# Minibinder mutations against a RelE/StbE family toxin

This site on a bacterial addiction module toxin of the RelE/StbE family mixes nonpolar side chains with charged and polar ones, spread across helices and strands. A binder has to fit that uneven surface while compensating for the water it displaces. The binder here is a 66-residue minibinder. Every structure and outcome below reflects a computational model's view of the interface, and none is measured in a lab.

Target sequence: MRRIKVRKSFEKDLKRIKKSGKFDLDKLYKVISKLANGDSLDEKYKDHKLKGNYEGYRECHISPDWLLIYEINDNELVLILNRTGSHSDLF

Starting binder sequence: GPMQKFLLHMAAGPNLPVEEIVDRYIRPFETEENEDDLEAFRFFLRFYVYKRPDLADHPVVKKLLQ

Structure prediction before any mutation:
């Protein structure tokens, strides 16, 4: 089970998403809870490692155009929440 | 762990009275000594208070968010 660390970039992203009113934040909280518990994510979340300039990060899809970018530090058992939002917002 | 339980309750938990939510999911953080863990909890607690404004005036919630 992992402790959760929240980057300031994630805080800004989540505040933006909440203000838009378009996204069901409960879906995000459920995924974060699964990741913190060490659970495998269902295939629909398309969870995978990023490569190249984003080496060390992982990405999953909360819903089709809603991404969560995160890191796992297994040595310290920490889940680090980096970014969230649409592909165009993050890339 | 208490953070994972809190997040799951936020996402999918039943609609509980304020005192029960505080006792089960919030009060455990009164003794949290890791500052990073407490700050992460406070961030999500602020979002939960938007969903449940009746929590805002509870003494435990006020202390944790001060």
């Amino acid at each position: 089970m992992r402790r959760i660390k929240v980057r300031k970039s994630f805080e800004k992203d989540l505040k933006r998403i909440k203000k838009s009113g378009k996204f069901d934040l409960d879906k995000l909280y459920k995924v974060i809870s699964k990741l913190a518990n060490g659970d495998s994510l269902d295939e629909k979340y398309k969870d995978h490692k990023l490569k190249g300039n984003y080496e060390g990060y992982r990405e999953c899809h909360i819903s089709p155009d809603w991404l969560l970018i995160y890191e796992i530090n297994d040595n310290e058992l920490v889940l680090i929440l980096n970014r969230t939002g649409s592909h165009s917002d993050l890339f | 762990g208490p953070m994972q339980k809190f997040l799951l309750h936020m996402a999918a938990g039943p609609n509980l009275p304020v005192e029960e939510i505080v006792d089960r999911y919030i009060r455990p953080f009164e003794t949290e000594e890791n500052e990073d863990d407490l700050e992460a909890f406070r961030f999500f607690l602020r979002f939960y208070v938007y969903k449940r404004p009746d929590l805002a005036d509870h003494p435990v919630v006020k202390k944790l968010l001060q």

Each design is made from, and compared with, the working design, meaning the best one so far. Mutations always refer to the binder.

## Design 1: F43K

Binder F43, in helix 3, rests against target V6, F10, E11 and L14. With lysine there, the design comes out far behind in the prediction and is set aside. The model cannot place it confidently on the target. Burying a charge in a mostly nonpolar patch is the likely cost.

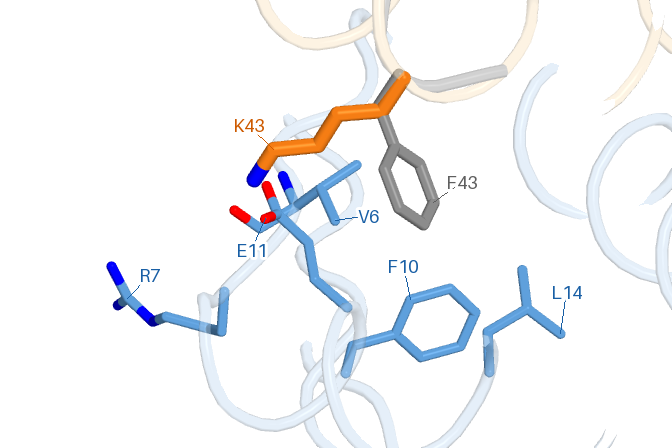
F43K laid onto the earlier pose, with the old side chain gray, the new one orange, and target V6, F10, E11 and L14 blue. Here and below, any dashes link polar atoms that lie close in one sampled model; the discussion ignores those that don't recur across predictions.

## Design 2: L7M+A11R+F44M

In helix 1, binder L7 touches target I32, and A11 meets target D26, Y29 and K30. In helix 3, F44 contacts target V6, Y29 and L81. The modelled interaction gets weaker, so the start stays. No reliable pose emerges, and the effect of the bulky arginine cannot be separated from that of the flexible methionines.

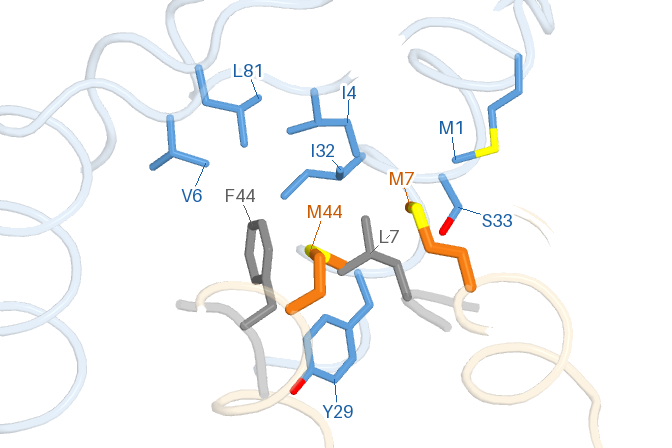
F44M and L7M near target V6, Y29, I32 and L81.

## Design 3: G1I+Q4Y+A11Q

Binder G1, at the chain's tip, only grazes target M1. Q4, in helix 1, touches target M1 and hydrogen-bonds to target S33, while A11 faces target D26, Y29 and K30. The prediction puts this design far behind, and it is dropped. All three residues grow, so crowding is plausible, but there is no dependable pose to check.

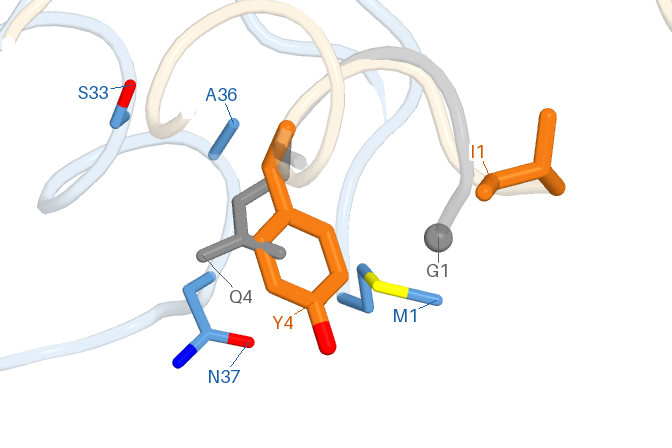
Q4Y and G1I beside target M1, S33, A36 and N37.

## Design 4: K51A

Binder K51, in helix 3, forms a salt bridge with target D26. Alanine weakens the modelled interaction, and lysine stays. A51 makes no lasting contact, and the bridge from binder D36 to target K5 also disappears. The lost charge pairing probably explains the decline.

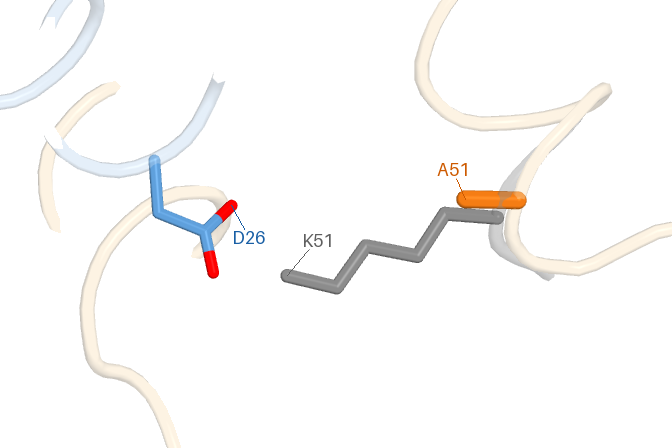
K51A opposite target D26.

## Design 5: L7Y+D37E+F44V

Binder L7 contacts target I32, D37 in helix 3 forms a salt bridge with target R3, and F44 lies against target V6, Y29 and L81. This combination falls far behind in the prediction and is not kept. With no trustworthy pose, contacts cannot show which mutation is responsible.

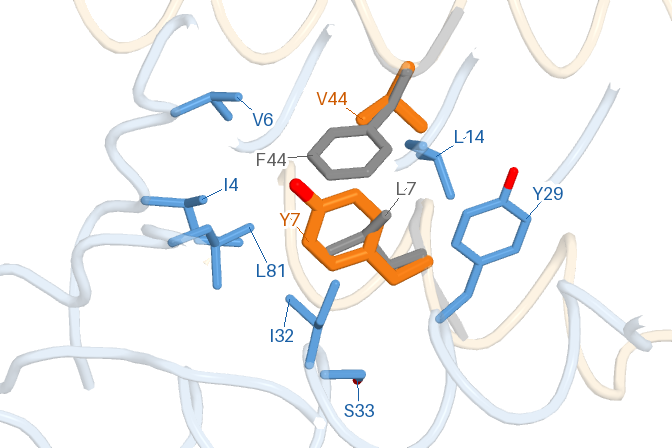
L7Y and F44V laid onto the earlier pose, near target V6, Y29, I32 and L81.

## Design 6: L7Y+D37F+A40W

Binder L7 and D37 meet target I32 and R3, respectively, while A40 in helix 3 just brushes target I4 and V6. The modelled interaction gets much weaker, leaving the start in place. The binder's placement becomes uncertain, perhaps because the interface cannot accommodate one or more of the added rings.

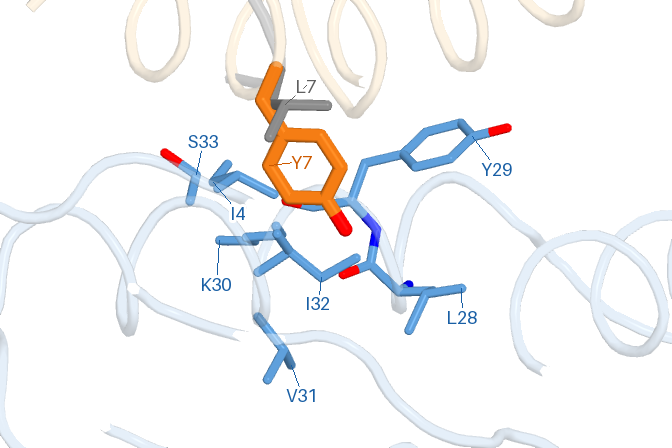
L7Y laid onto the earlier pose, near target I4, Y29, I32 and S33.

## Design 7: L7Y

Only binder L7, which leans on target I32, changes here. Tyrosine comes out far behind in the prediction, so leucine stays. Again the model finds no convincing pose, suggesting that a rigid ring with a polar tip fits this spot poorly. L7Y alone could account for designs 5 and 6, which therefore say little about their other mutations.

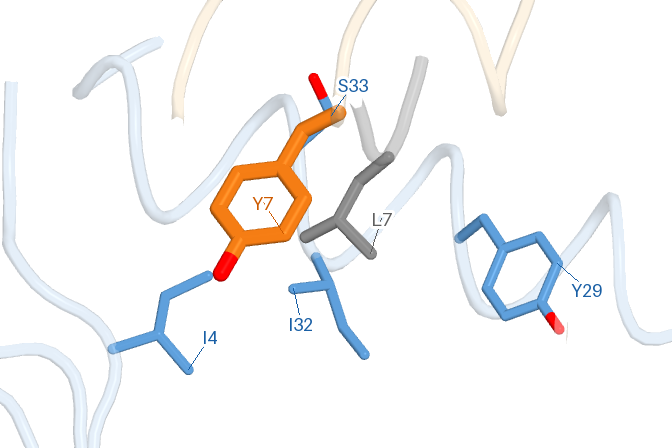
L7Y among target I4, Y29, I32 and S33.

## Design 8: Q4R+F47L

Binder Q4 hydrogen-bonds to target S33, and F47 in helix 3 nestles among target L14, K15, K18 and L25. The pair greatly weakens the modelled interaction and is discarded. No firm pose is available. Either the added charge or the loss of the broad aromatic face could be to blame.

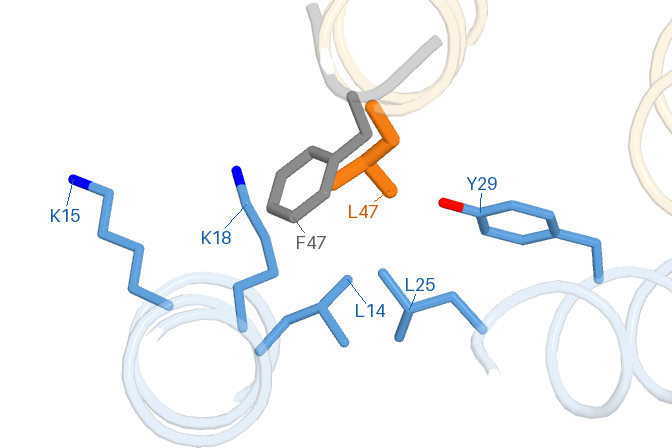
F47L beside target L14, K15, K18 and L25.

## Design 9: D37W

Binder D37 lies against target R3 and pairs with its charge. In the prediction, tryptophan comes out behind, so aspartate remains. W37 still touches the arginine, but that packing apparently does not make up for the lost polar interaction.

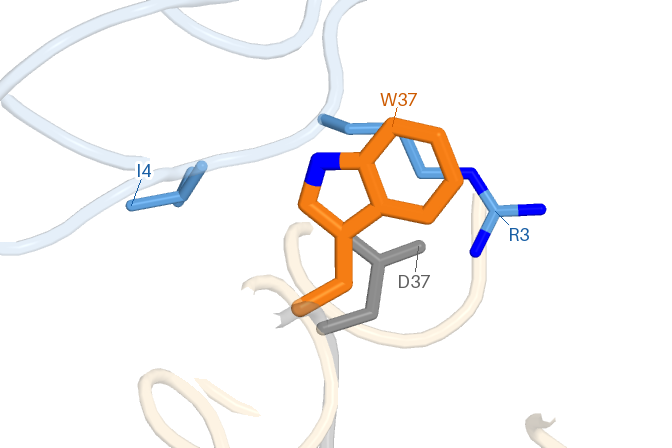
D37W next to target R3 and I4.

## Design 10: Y50D

Binder Y50, in helix 3, rests on target K18. The modelled interaction gets stronger with aspartate, and this becomes the working design. D50 keeps the contact and adds a salt bridge, suggesting that this lysine is better served by an opposite charge than by a ring.

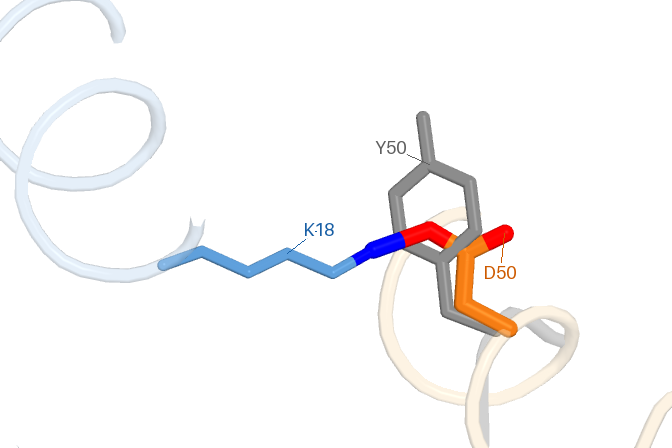
Y50D facing target K18.

## Design 11: M3K

Binder M3, in helix 1, touches target I4. Lysine leaves the design far behind in the prediction and is not adopted. K3 contacts target R3 and I4 and hydrogen-bonds to the backbone of target R2, while binder L8 and F44 gain target S33 and I32, respectively. However, binder L7 loses target I32, and binder Q4 loses its packing and backbone hydrogen bond with target S33. The new contacts may come at the price of unseating helix 1.

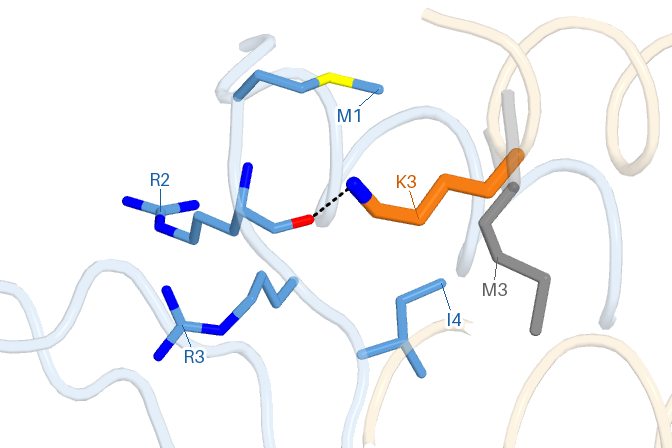
M3K alongside target M1, R2, R3 and I4.

## Design 12: Q4V+F44L

In the working design, Q4 touches target M1, S33 and N37, hydrogen-bonding to the serine, and F44 contacts target V6, Y29 and L81. A much weaker modelled interaction results, and the pair is dropped. V4 reaches only target M1, and L44 hardly meets target Y29, although binder L7 and L8 gain target S33. Leucine may leave the ring's space underfilled.

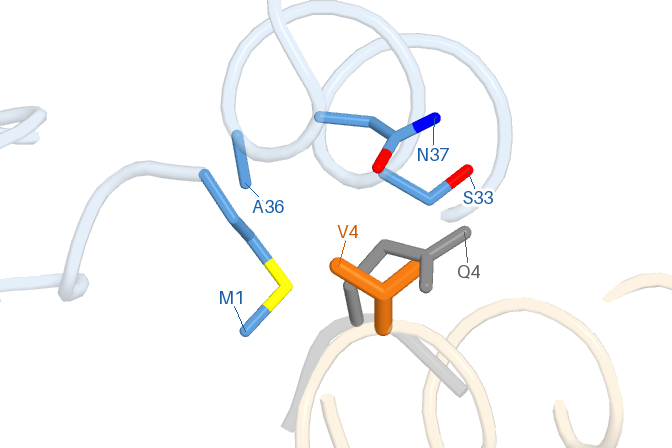
Q4V near target M1, S33, A36 and N37.

## Design 13: Q4V+D37N

Binder Q4 again starts against target M1, S33 and N37, with binder D37 bridged to target R3. This design comes out far ahead in the prediction, and both mutations join Y50D in the working design.

V4 sits against target M1, A36 and N37. Binder N37 trades the salt bridge for a hydrogen bond to the backbone of target I4, while still touching target R3. Binder L7 and L8 gain target S33, binder N34 gains target R3, and binder A11 loses target Y29. A compact valine and a new backbone bond may both help, but neither is isolated. The contrast with design 12 suggests that F44L is costly, D37N is helpful, or both.

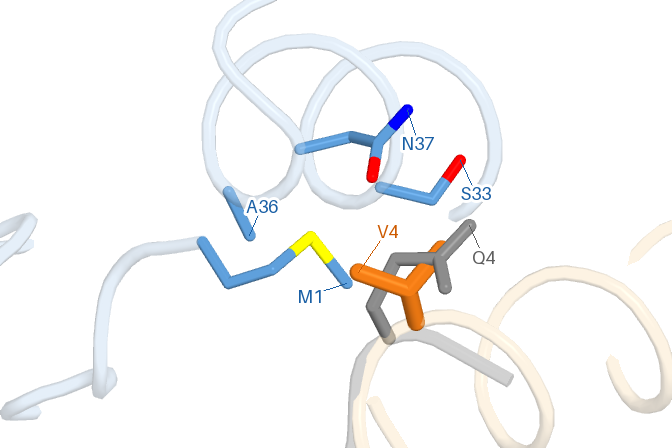
Q4V with target M1, S33, A36 and N37.

## Design 14: L8R+N37E+F43L

Binder L8, in helix 1, touches target S33. Binder N37 meets target R3 and the I4 backbone, and F43 covers target V6, F10, E11 and L14. Together the mutations strengthen the modelled interaction, and all three are carried forward.

R8 forms a salt bridge with target D39, while E37 and L43 keep their predecessors' contacts. Binder L7 and A11 gain target Y29, binder A40 settles onto target V6, and binder F44 loses target L81. The new charge pair is a plausible contributor, though credit cannot be divided. Unlike lysine, leucine at 43 preserves the nonpolar character that this patch seems to need.

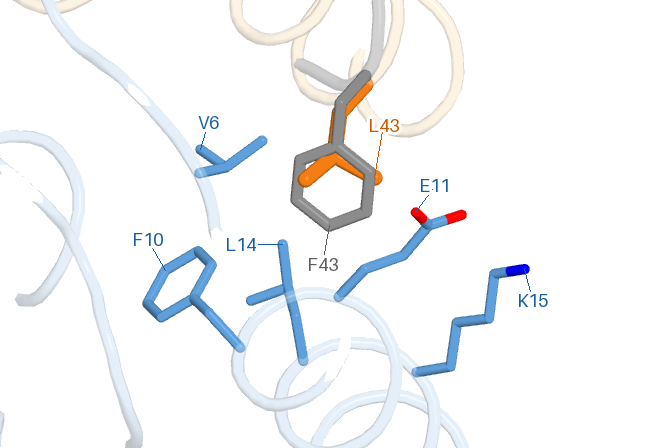
F43L against target V6, F10, E11 and L14.

## Design 15: A40F

Binder A40 now sits against target I4 and V6. With phenylalanine the modelled interaction gets far weaker, so alanine stays. The ring keeps those neighbors and reaches target I32 and L81, and binder F44 gains target L14. Yet binder M3, A11 and N34 lose target I4, D26 and R3, respectively. The ring probably acts as a wedge, gaining local contacts while loosening others.

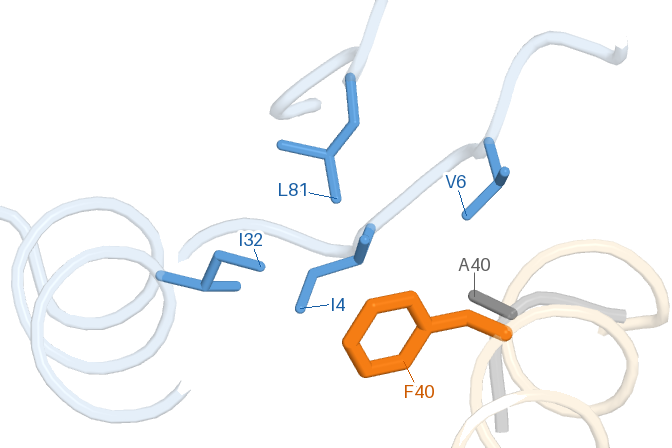
A40F among target I4, V6, I32 and L81.

## Design 16: A11S+E39D

Binder A11 contacts target D26, Y29 and K30, whereas binder E39, in helix 3, has no consistent partner. The prediction comes out about level, and the working design is unchanged. S11 keeps the same neighbors, and binder D39 also lacks a steady contact. Both changes are probably too mild to matter here.

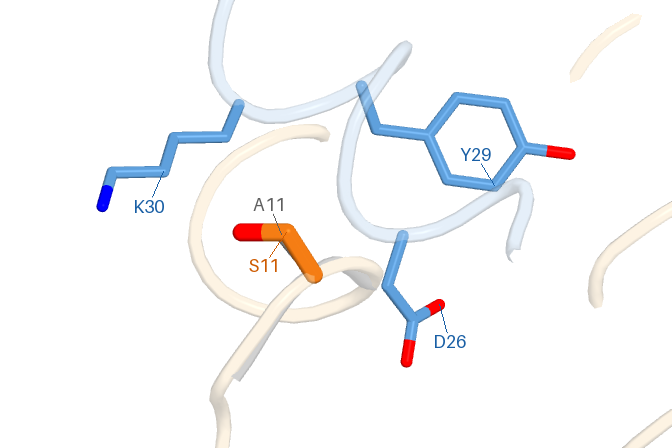
A11S beside target D26, Y29 and K30.

## Design 17: M3F+E37L

Binder M3 touches target I4, while E37 lies against target R3 and hydrogen-bonds to the target I4 backbone. The design falls behind in the prediction and is not kept. F3 and L37 both contact target I4, but the hydrogen bond is gone, and binder positions 34 and 37 lose target R3. Binder D36 gains a salt bridge to target K5, and binder F44 gains target F10 and L81. Losing polarity at 37 may outweigh these gains, consistent with D37W, although M3F could also contribute.

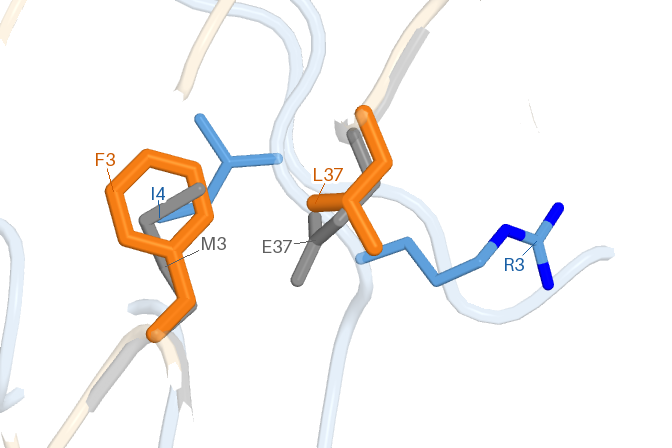
E37L and M3F near target R3 and I4.

## The final design: Q4V+L8R+D37E+F43L+Y50D

Design 14 is the best overall. It comes out far ahead of the start in the prediction, with a confidently modelled interface.

Final binder sequence: GPMVKFLRHMAAGPNLPVEEIVDRYIRPFETEENEDELEAFRLFLRFYVDKRPDLADHPVVKKLLQ

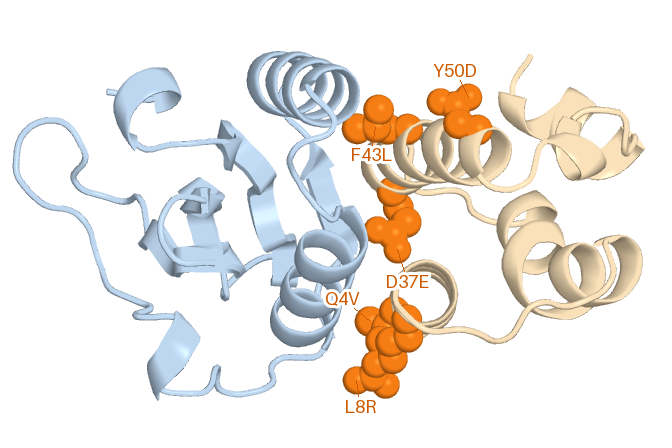
The final complex, with the target pale blue, the binder pale orange and side chains that differ from the start as orange spheres.

## What this target wants from a binder

The predictions favor a nonpolar core supplied by binder helices 1 and 3. L7 and F44 meet target Y29 and I32, leucine or phenylalanine at 43 covers target V6, F10 and L14, and F47 lies against target L14 and L25. Binder M3 and a compact V4 extend this surface. Small residues suit the close approaches, with alanine at 40 and alanine or serine at 11.

Around that core, the favored design pairs binder D50 with target K18, K51 with target D26, and R8 with target D39. At binder 37, it favors a polar residue that reaches the target I4 backbone. The evidence for V4, R8, L43, F44, F47 and asparagine or glutamate at 37 comes only from combined mutations.

The predictions disfavor lysine at binder 3 or 43, tyrosine at 7, tryptophan at 37, phenylalanine at 40 and alanine at 51. Extra contacts at one position appear to be a poor trade when they unsettle the rest of the interface.